Side-chain replacements in a minibinder against EcpB

The target is the probable fimbrial chaperone EcpB from Escherichia coli.

Target sequence: LDVGDISSFMNSDSSTLSKTIKNSTDSGRLINIRLERLSSPLDDGQVISMDKPDELLLTPASLLLPAQASEVIRFFYKGPADEKERYYRIVWFDQALSDAQRDNANRSAVATASARIGTILVVAPRQANYHFQYANGSLTNTGNATLRILAYGPCLKAANGKECKENYYLMPGKSRRFTRVDTADNKGRVALWQGDKFIPVK

Starting binder sequence: QVLDRELYSRFLEYFAGYEEYRLPLDEDNPDEDYAIIRVDGDTLFLLFFGFEITIEDVYEIMFSVVYQ

In silico complex, binder last:
């Protein structure tokens, strides 16, 4: 099952997100999709209760996906309109449709095989407060919404002539230095995205 | 990489040997671009965070770990 990017973002000004999925195999698949709320998308994150039962919905939650077929899964945020950034795991249950393809000698494992794939969905705060600081080569997110940060320009390691680019997510309260781009060089650039808004920093 | 039945079974066999396996997805950013892999019976749990990394990229890295 191809679910595309392993991290997806719903901007503050949108209550919906669409993801295209594809069965890249030669056999039919049964797909079931569940949502879990997380305290964080990072290692220290825990499954937590949603603030209300219909906070984040999706459709379809169950589908048959023929070999090589694609389908669109739509997510809808109907939770509180507050200042909280919310993190979710999308749990994809990918099961073989048919054991009629069962080989005569060996099929119990094939018939019961399944995958549960957890990808991240970030819902930006409905009331976003974007703030950052850039000082001494360090970019700090002092706001309440995850930033998409980037640097481009001369490479630190390649000394001469080459251009580098690096991109990261920067969660609220986090700081980062760039490790590939020489951001101290006059040609070095630092920028970020606040949702869909591009902000030059340096 | 496509996660077919055969590759799925290989991943279950390999990663069942670990309580939890931490897979770096970007050698230049291993602390933030990673996968956590756990096996529970017949279920492969994959937990990710990463900038512009696709699931097929993850499967390719896992394939490289298991077969090389």
């Amino acid at each position: 099952l191809d679910v595309g990017d392993i991290s997806s973002f719903m901007n503050s000004d949108s209550s919906t997100l669409s993801k295209t999925i594809k069965n890249s195999t030669d056999s039919g698949r049964l797909i079931n999709i569940r949502l879990e709320r997380l305290s964080s998308p990072l290692d220290d994150g825990q499954v937590i209760s949603m603030d209300k039962p219909d906070e984040l919905l999706l459709t379809p939650a169950s589908l048959l996906l023929p070999a090589q077929a694609s389908e669109v899964i739509r997510f809808f945020y109907k939770g509180p309109a507050d200042e909280k950034e919310r993190y979710y795991r999308i749990v994809w249950f990918d099961q073989a449709l048919s054991d009629a393809q069962r080989d005569n000698a060996n099929r119990s494992a094939v018939a019961t095989a399944s995958a549960r794939i957890g990808t991240i969905l970030v819902v930006a705060p409905r009331q976003a407060n974007y703030h950052f600081q850039y000082a001494n080569g360090s970019l700090t997110n002092t706001g309440n919404a995850t930033l998409r940060i980037l640097a481009y320009g001369p490479c630190l390691k390649a000394a001469n002539g080459k251009e580098c680019k690096e991109n990261y997510y920067l969660m609220p309260g986090k700081s980062r230095r760039f490790t590939r781009v020489d951001t101290a060089d006059n040609k070095g650039r630092v920028a970020l995205w606040q949702g869909d808004k591009f902000i030059p920093v340096k | 990489q496509v996660l077919d039945r055969e590759l799925y079974s290989r991943f279950l066999e390999y990663f069942a040997g670990y309580e939890e396996y931490r897979l770096p997805l970007d050698e230049d950013n291993p602390d933030e671009d990673y996968a956590i892999i756990r096996v529970d019976g017949d279920t492969l749990f994959l937990l990710f965070f990463g900038f512009e990394i696709t699931i097929e990229d993850v499967y390719e890295i896992m394939f490289s770990v298991v077969y090389q």

All structures and binding outcomes here are computed, not measured.

Trial 1 changes Tyr34 to Phe in the binder's second strand, where the tyrosine hydrogen-bonds to target Asp43. The replacement is predicted to be tolerated, with no real gain, so the starting design remains the parent sequence, the best so far and the basis for the next trial. Phe34 rests against Asp43 and the binder shifts, suggesting that the hydrogen bond is dispensable.

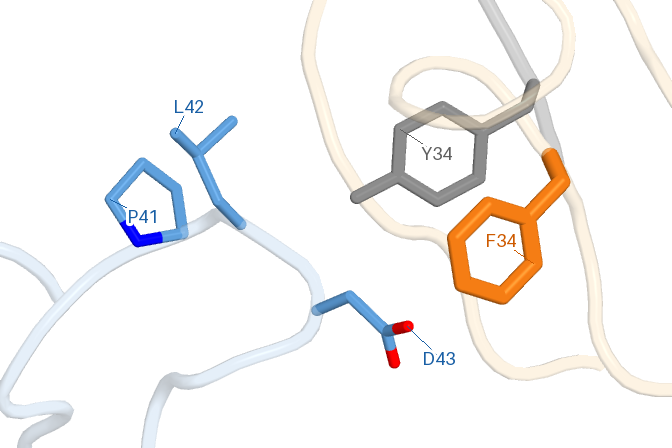
Tyr34 to Phe near target Pro41, Leu42 and Asp43, with the old side chain gray, the new one orange and target residues blue. Only one of the repeated predictions is pictured each time, with dashes for its possible hydrogen bonds; the text goes by what most predictions agree on, which may be fewer bonds.

Trial 2 combines Arg5 to Gln and Tyr8 to Leu in the first helix with Ile53 to Phe in a loop. Arg5 has no steady partner, Tyr8 covers target Ala113 to Ala115, and Ile53 meets target Ile6 through both backbone and side chain. Predicted affinity rises, and all three enter the parent sequence. Gln5 touches target Val110 and hydrogen-bonds to the Ala113 backbone, Leu8 covers Ala113 and Ser114, and Phe53 stays on Ile6. A better-seated helix may be responsible, though no replacement is isolated.

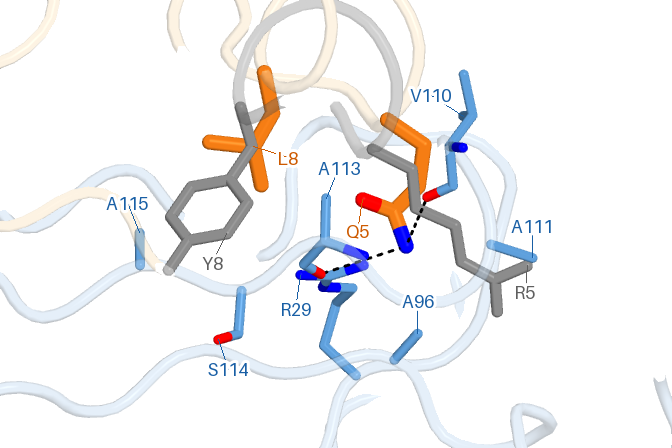
Arg5 to Gln and Tyr8 to Leu near target Val110, Ala113 and Ser114.

Trial 3 changes Leu46 to Glu in the third strand, whose backbone pairs here with target Arg116 and Gly118. Predicted affinity falls sharply, and the replacement is dropped. No reliable bound arrangement emerges; a plausible cause is the cost of burying a charge where the two strands join.

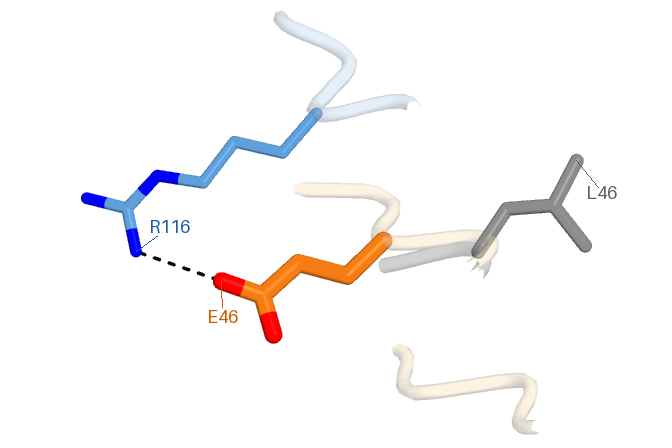
Leu46 to Glu beside target Arg116.

Trial 4 makes three replacements: Gln5 to Val, Phe45 to Arg and Glu52 to Ile. Gln5 contacts target Val110 and Ala113, third-strand Phe45 lies against target Arg116, and loop residue Glu52 forms a salt bridge with target Arg148 while touching Tyr169. The set is predicted to be severely damaging and is discarded. The binder cannot be placed with confidence. Repulsion between Arg45 and target Arg116 is one suspect, the removal of the Glu52 salt bridge another.

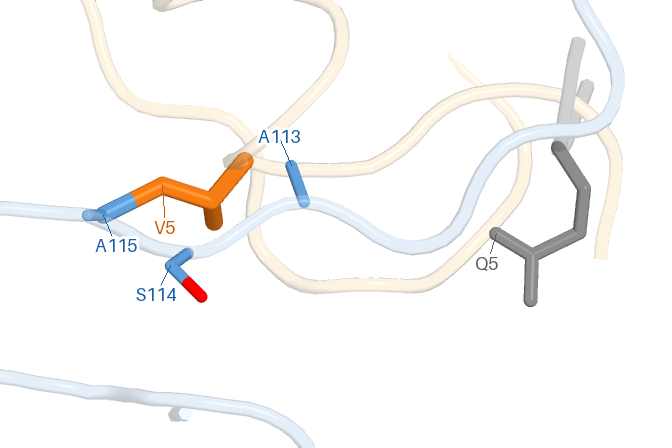
Gln5 to Val near target Ala113, Ser114 and Ala115, with the old binder laid onto the new pose.

Trial 5 changes Phe45 to Glu and Leu46 to Ile. Phe45 leans on target Arg116, and Leu46 supplies backbone bonds to Arg116 and Gly118. The pair is predicted to be advantageous and joins the parent sequence. Ile46 preserves the strand pairing, while Glu45 and binder Asp40 both form salt bridges with Arg116. Charge complementarity likely helps, as may isoleucine's preference for strands.

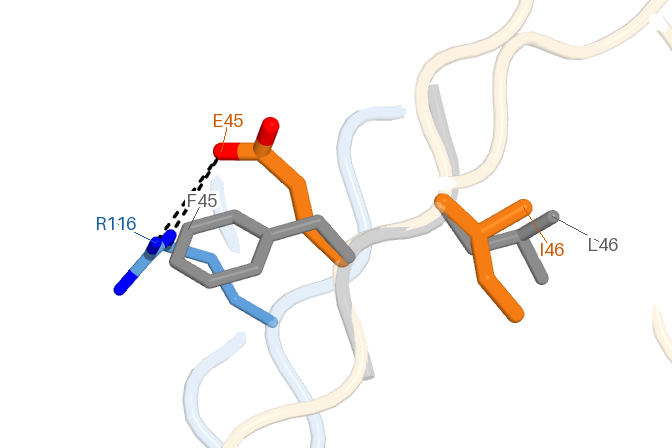
Phe45 to Glu and Leu46 to Ile beside target Arg116.

Trial 6 returns Phe53 to Ile, at the loop position that touches target Ile6 and pairs with its backbone. Predicted affinity rises, and Ile53 is carried forward. Both Ile6 contacts persist, and binder Asp33 gains a salt bridge with target Arg176. The smaller, branched side chain probably fits better, which suggests that trial 2 gained despite its phenylalanine.

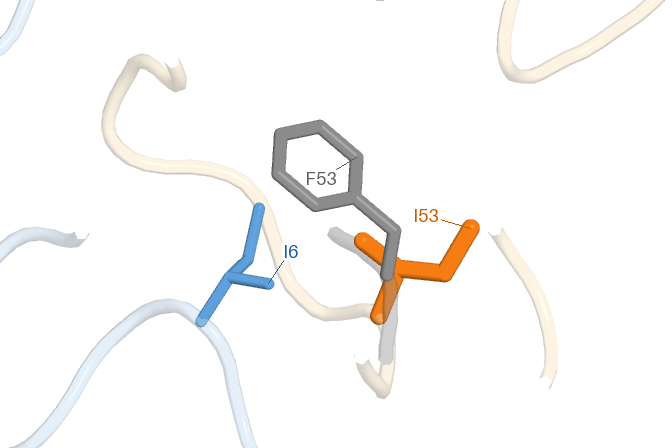
Phe53 to Ile beside target Ile6.

Trial 7 changes Ile55 to Met in the second helix. Ile55 sits against target Asp2, Val3 and Ile6, with a backbone bond to Gly4. This is predicted to be damaging, so isoleucine stays. Met55 keeps those contacts and even reaches target Ile117, so the local contacts do not explain the loss. Ordering a more flexible side chain may be part of the cost.

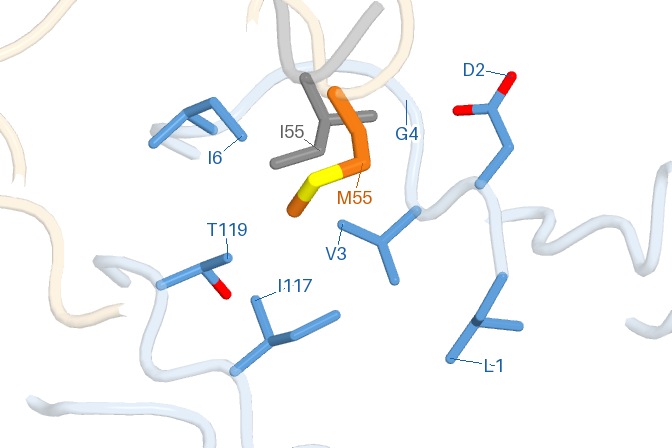
Ile55 to Met among target Asp2, Val3, Ile6 and Ile117.

Trial 8 pairs Gln5 to Asn with Thr54 to Tyr. Gln5 now only grazes target Arg29, Ala96, Thr112 and Ala113, and loop residue Thr54 brushes target Gly4 to Ile6. Predicted affinity falls, and neither is kept. Asn5 hydrogen-bonds to Arg29 and Tyr54 rests on target Asp5, but binder Asp33 and Tyr34 lose their polar links to the target. The new contacts may come at the expense of the wider fit.

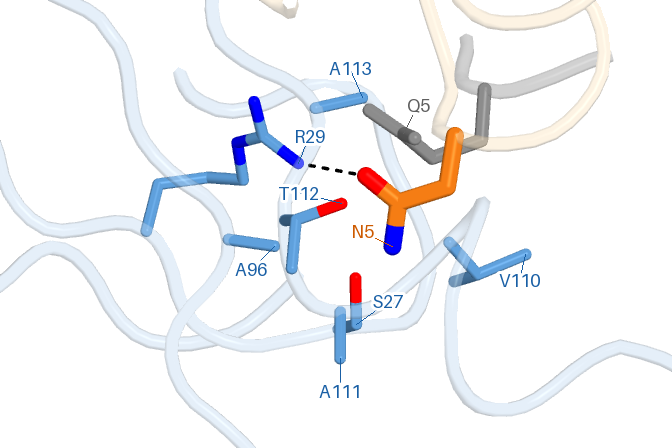
Gln5 to Asn near target Arg29, Val110 and Ala113.

Trial 9 changes Leu8 to Gln and Glu56 to Lys. Leu8 covers target Ala113 to Ala115, while Glu56, in the second helix, has no lasting contact. A steep fall in predicted affinity leaves the parent sequence unchanged. Gln8 hydrogen-bonds to target Arg29 and the Ser114 backbone, and Lys56 touches target Asp2, but the salt bridges from binder Glu32 and Asp33 to target Arg176 disappear. The alanine-rich patch may prefer leucine to an amide, although either replacement could be responsible.

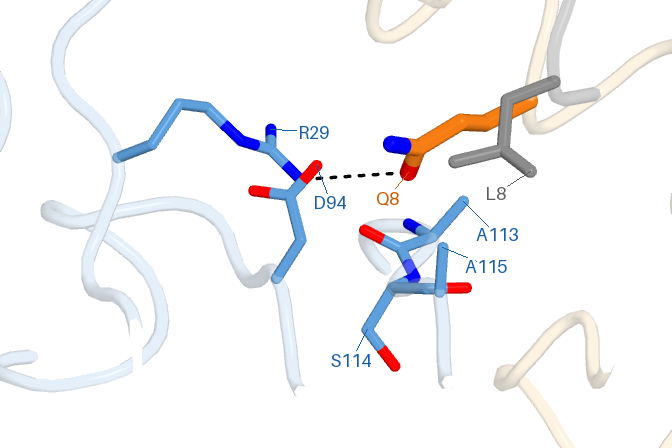
Leu8 to Gln near target Arg29, Ala113, Ser114 and Ala115.

Trial 10 combines Phe49 to Tyr, in the third strand, with Ile53 to Glu. Phe49 touches target Leu42 and Asp43, and Ile53 lies on target Ile6. The combination is predicted to be damaging and is set aside. Tyr49 makes only glancing contact, and Glu53 keeps its backbone bond but no longer packs against Ile6. Lost nonpolar contact is the likely cost.

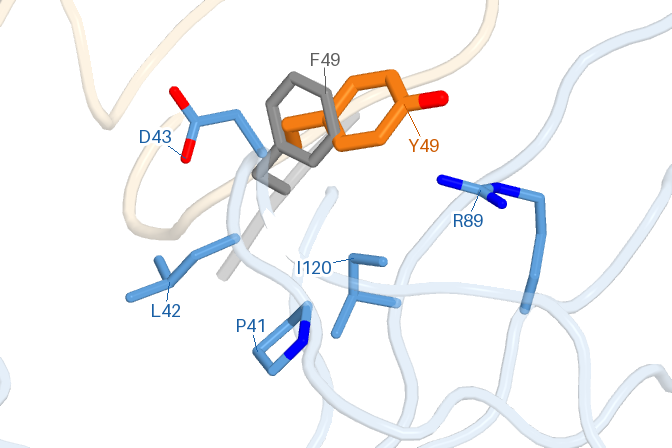
Phe49 to Tyr near target Pro41, Leu42, Asp43 and Arg89.

Trial 11 changes Glu45 to Tyr, at a position that forms a salt bridge with target Arg116. Predicted affinity falls a long way, and glutamate is retained. Tyr45 lies against the arginine, but both its own salt bridge and that of binder Asp40 are gone. With trial 5, this argues that Arg116 favors an acidic partner over an aromatic one.

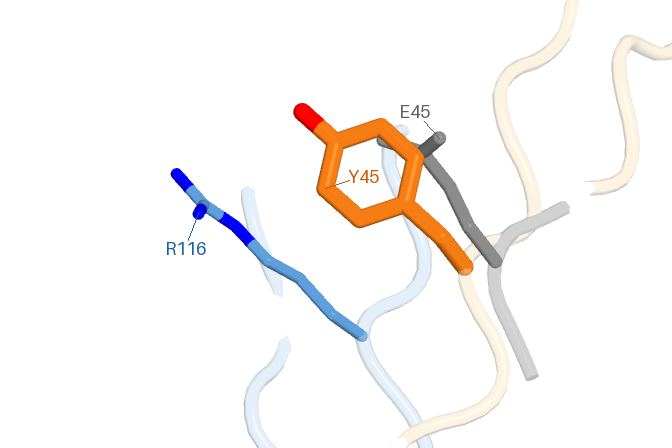
Glu45 to Tyr beside target Arg116.

Trial 12 changes Gln5 to Leu and Asn29 to Gln. Gln5 touches the target only lightly, while loop residue Asn29 hydrogen-bonds to target Tyr168 and Thr179. Predicted affinity holds about level, and the parent sequence stands. Leu5 meets target Thr25 as binder Val2 and Asp4 leave it, and Gln29 keeps its hydrogen bonds and adds target Arg176. Gains and losses appear to cancel.

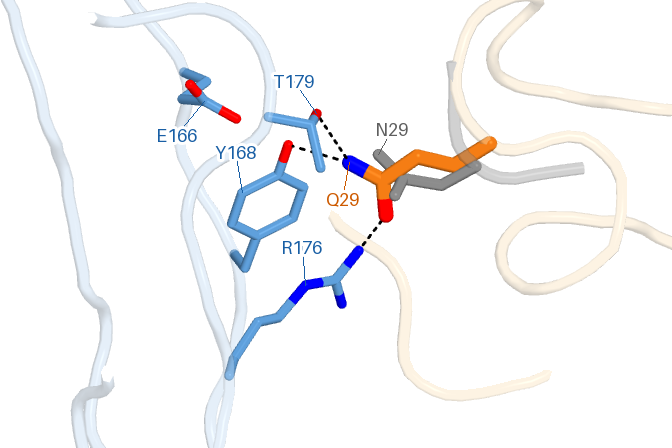
Asn29 to Gln near target Tyr168, Arg176 and Thr179.

Trial 13 brings together Val2 to Ile, Phe49 to Asn and Glu52 to Asp. On the target, Val2 in the opening loop touches Ser24 and Thr25, Phe49 touches Leu42 and Asp43, and Glu52 contacts Arg148 and Tyr169. The set is predicted to be tolerated but is not adopted. Ile2 keeps Ser24, Asn49 keeps Leu42, and Asp52 keeps Tyr169 while giving up the Arg148 salt bridge and nearing the like charge of target Asp5. Apparently neither that bridge nor a ring at binder position 49 is essential.

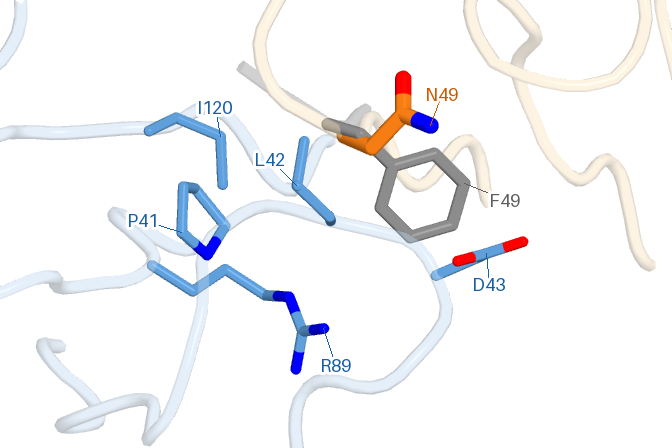
Phe49 to Asn near target Pro41, Leu42 and Asp43.

Trial 14 changes Asp33 to Arg, in a loop where the aspartate pairs with target Arg176. The replacement is predicted to be highly damaging and is rejected. Arg33 instead hydrogen-bonds to the backbone of target Asn167. Beyond removing a salt bridge, it brings a bulky positive side chain near a positive part of the target, which is probably unfavorable.

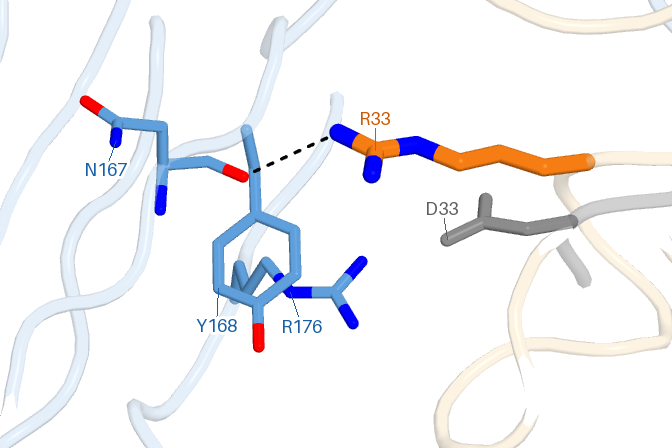
Asp33 to Arg near target Asn167, Tyr168 and Arg176.

Trial 15 pairs Phe48 to Gln with Ile53 to Lys. Third-strand Phe48 contacts target Ile6 and Ile117 to Thr119, with backbone bonds to Arg89 and Gly118, and Ile53 also touches Ile6. Predicted affinity falls, so both are dropped. Each new residue still reaches Ile6, but Gln48 loses Ile117 and Arg89. Long polar side chains likely suit this hydrophobic patch poorly, though their effects cannot be separated.

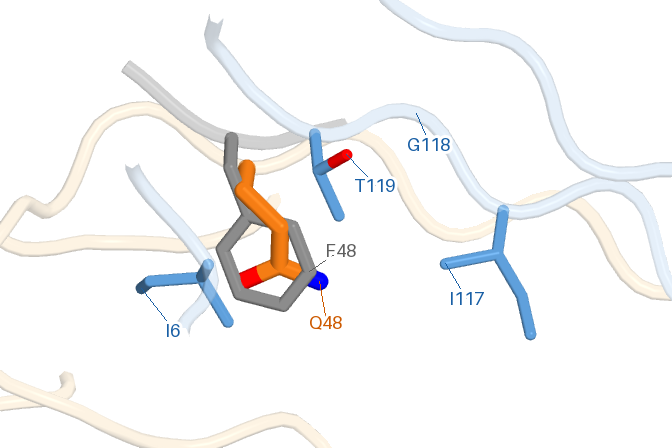
Phe48 to Gln among target Ile6, Ile117, Gly118 and Thr119.

Trial 16 repeats Phe49 to Tyr and Ile53 to Glu, adding Ser64 to Asn in the second helix. Phe49 touches target Leu42 and Asp43, Ile53 touches target Ile6, and Ser64 has no stable partner. Again predicted affinity falls, and the parent sequence is kept. Tyr49 only skims the surface, Glu53 loses its side-chain contact, and Asn64 finds no partner, so it seems to offer no compensation.

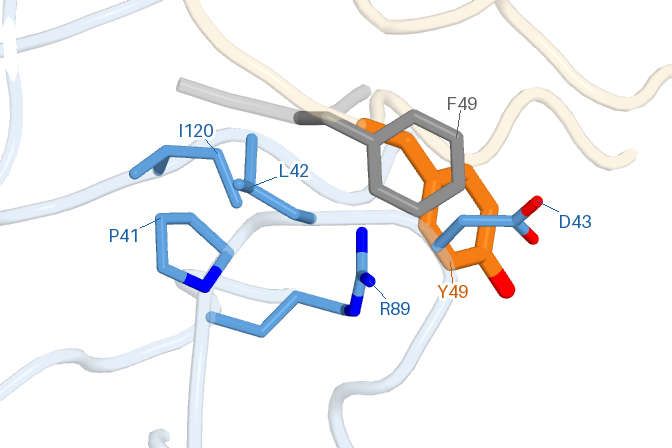
Phe49 to Tyr beside target Leu42, Asp43, Arg89 and Ile120.

Trial 17 changes Ile53 to Lys and Ile55 to Leu. Both isoleucines press on target Ile6, and Ile55 also meets target Asp2 and Val3. The pair is predicted to be damaging and goes no further. The backbone bonds survive and Leu55 touches target Val3 and Ile117, but neither side chain covers Ile6, which probably explains the decline.

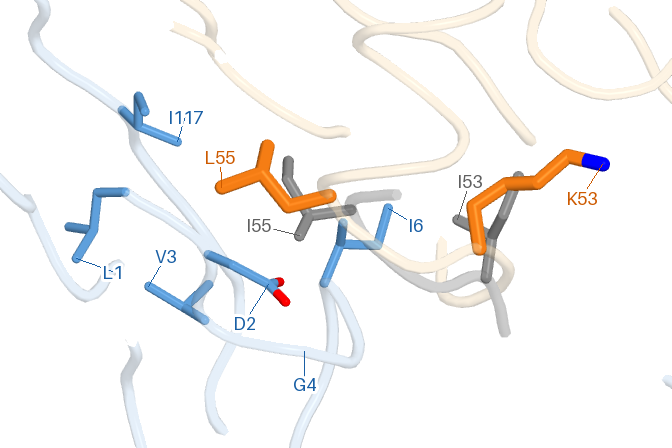
Ile53 to Lys and Ile55 to Leu near target Val3, Ile6 and Ile117.

Trial 18 combines Asp42 to Leu with Glu56 to Tyr. Loop residue Asp42 shares a backbone bond with target Ser114, and Glu56 makes no consistent contact. Predicted affinity falls, and neither is carried forward. Leu42 keeps the bond and Tyr56 stays unengaged, so contacts at these positions offer no explanation.

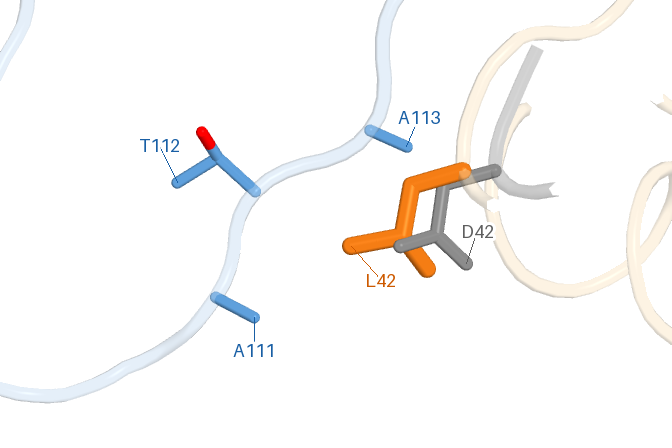
Asp42 to Leu near target Ala111, Thr112 and Ala113.

Trial 19 changes Tyr34 to Phe and Phe48 to Ala. Tyr34 touches and hydrogen-bonds to target Asp43, while Phe48 spans target Ile6 and Ile117 to Thr119. Predicted affinity rises slightly, and both enter the parent sequence. Phe34 rests on target Leu42 and Asp43, and binder Arg22 gains a salt bridge with Asp43. Ala48 retains the Ile6 contact and the Gly118 backbone bond, so the large ring seems unnecessary, though neither replacement can take sole credit.

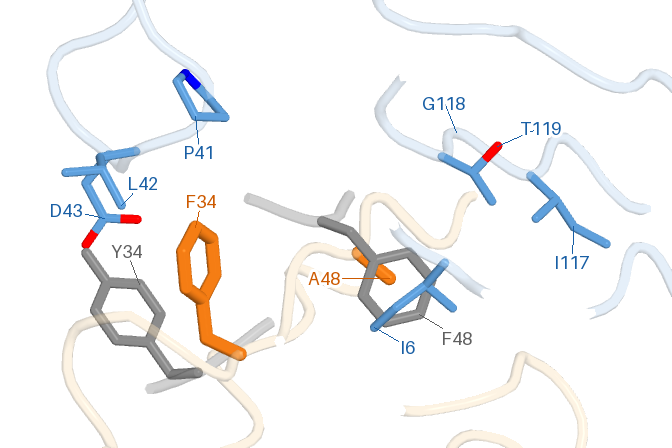
Tyr34 to Phe and Phe48 to Ala with target Ile6, Leu42, Asp43 and Gly118.

The best design overall is that of trial 19, with a predicted affinity far above the start and a confidently modelled interface. It carries Arg5 to Gln, Tyr8 to Leu, Tyr34 to Phe, Phe45 to Glu, Leu46 to Ile and Phe48 to Ala.

Final binder sequence: QVLDQELLSRFLEYFAGYEEYRLPLDEDNPDEDFAIIRVDGDTLEILAFGFEITIEDVYEIMFSVVYQ

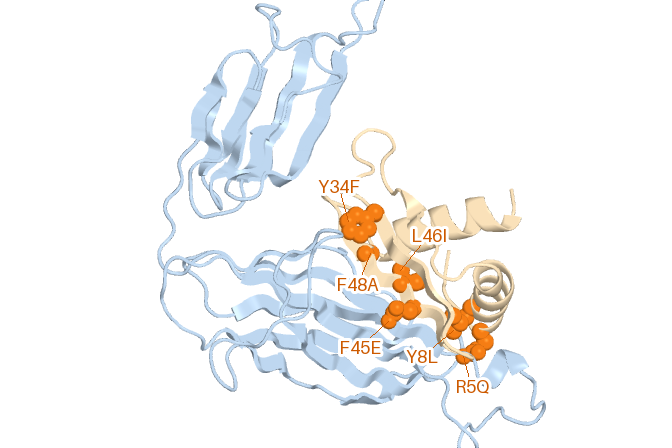
The whole final complex, with the target pale blue, the binder pale orange and side chains that differ from the start as orange spheres.

The predictions favor a binder that pairs backbone to backbone with two stretches of EcpB: binder positions 42 to 48 along target Ser114 to Gly118, and positions 53 and 55 along target Ile6 and Gly4. Within the strand, they favor glutamate at 45 facing target Arg116 and a hydrophobic residue at 46, while alanine suffices at 48 and position 49 need not be aromatic. Isoleucine does best among the residues tried at both 53 and 55, covering target Ile6. Leucine at 8 appears to suit target Ala113 to Ala115, although that evidence comes from combined replacements.

The predictions also favor an acidic binder loop, with Asp28, Glu32 and Asp33 near target Arg176 and Arg180. They argue against positive charge beside the target's arginines, an acid at 46, an aromatic residue in place of Glu45, and charged side chains at 53. Extra contacts alone are a poor guide, since several variants gain them while predicted affinity falls.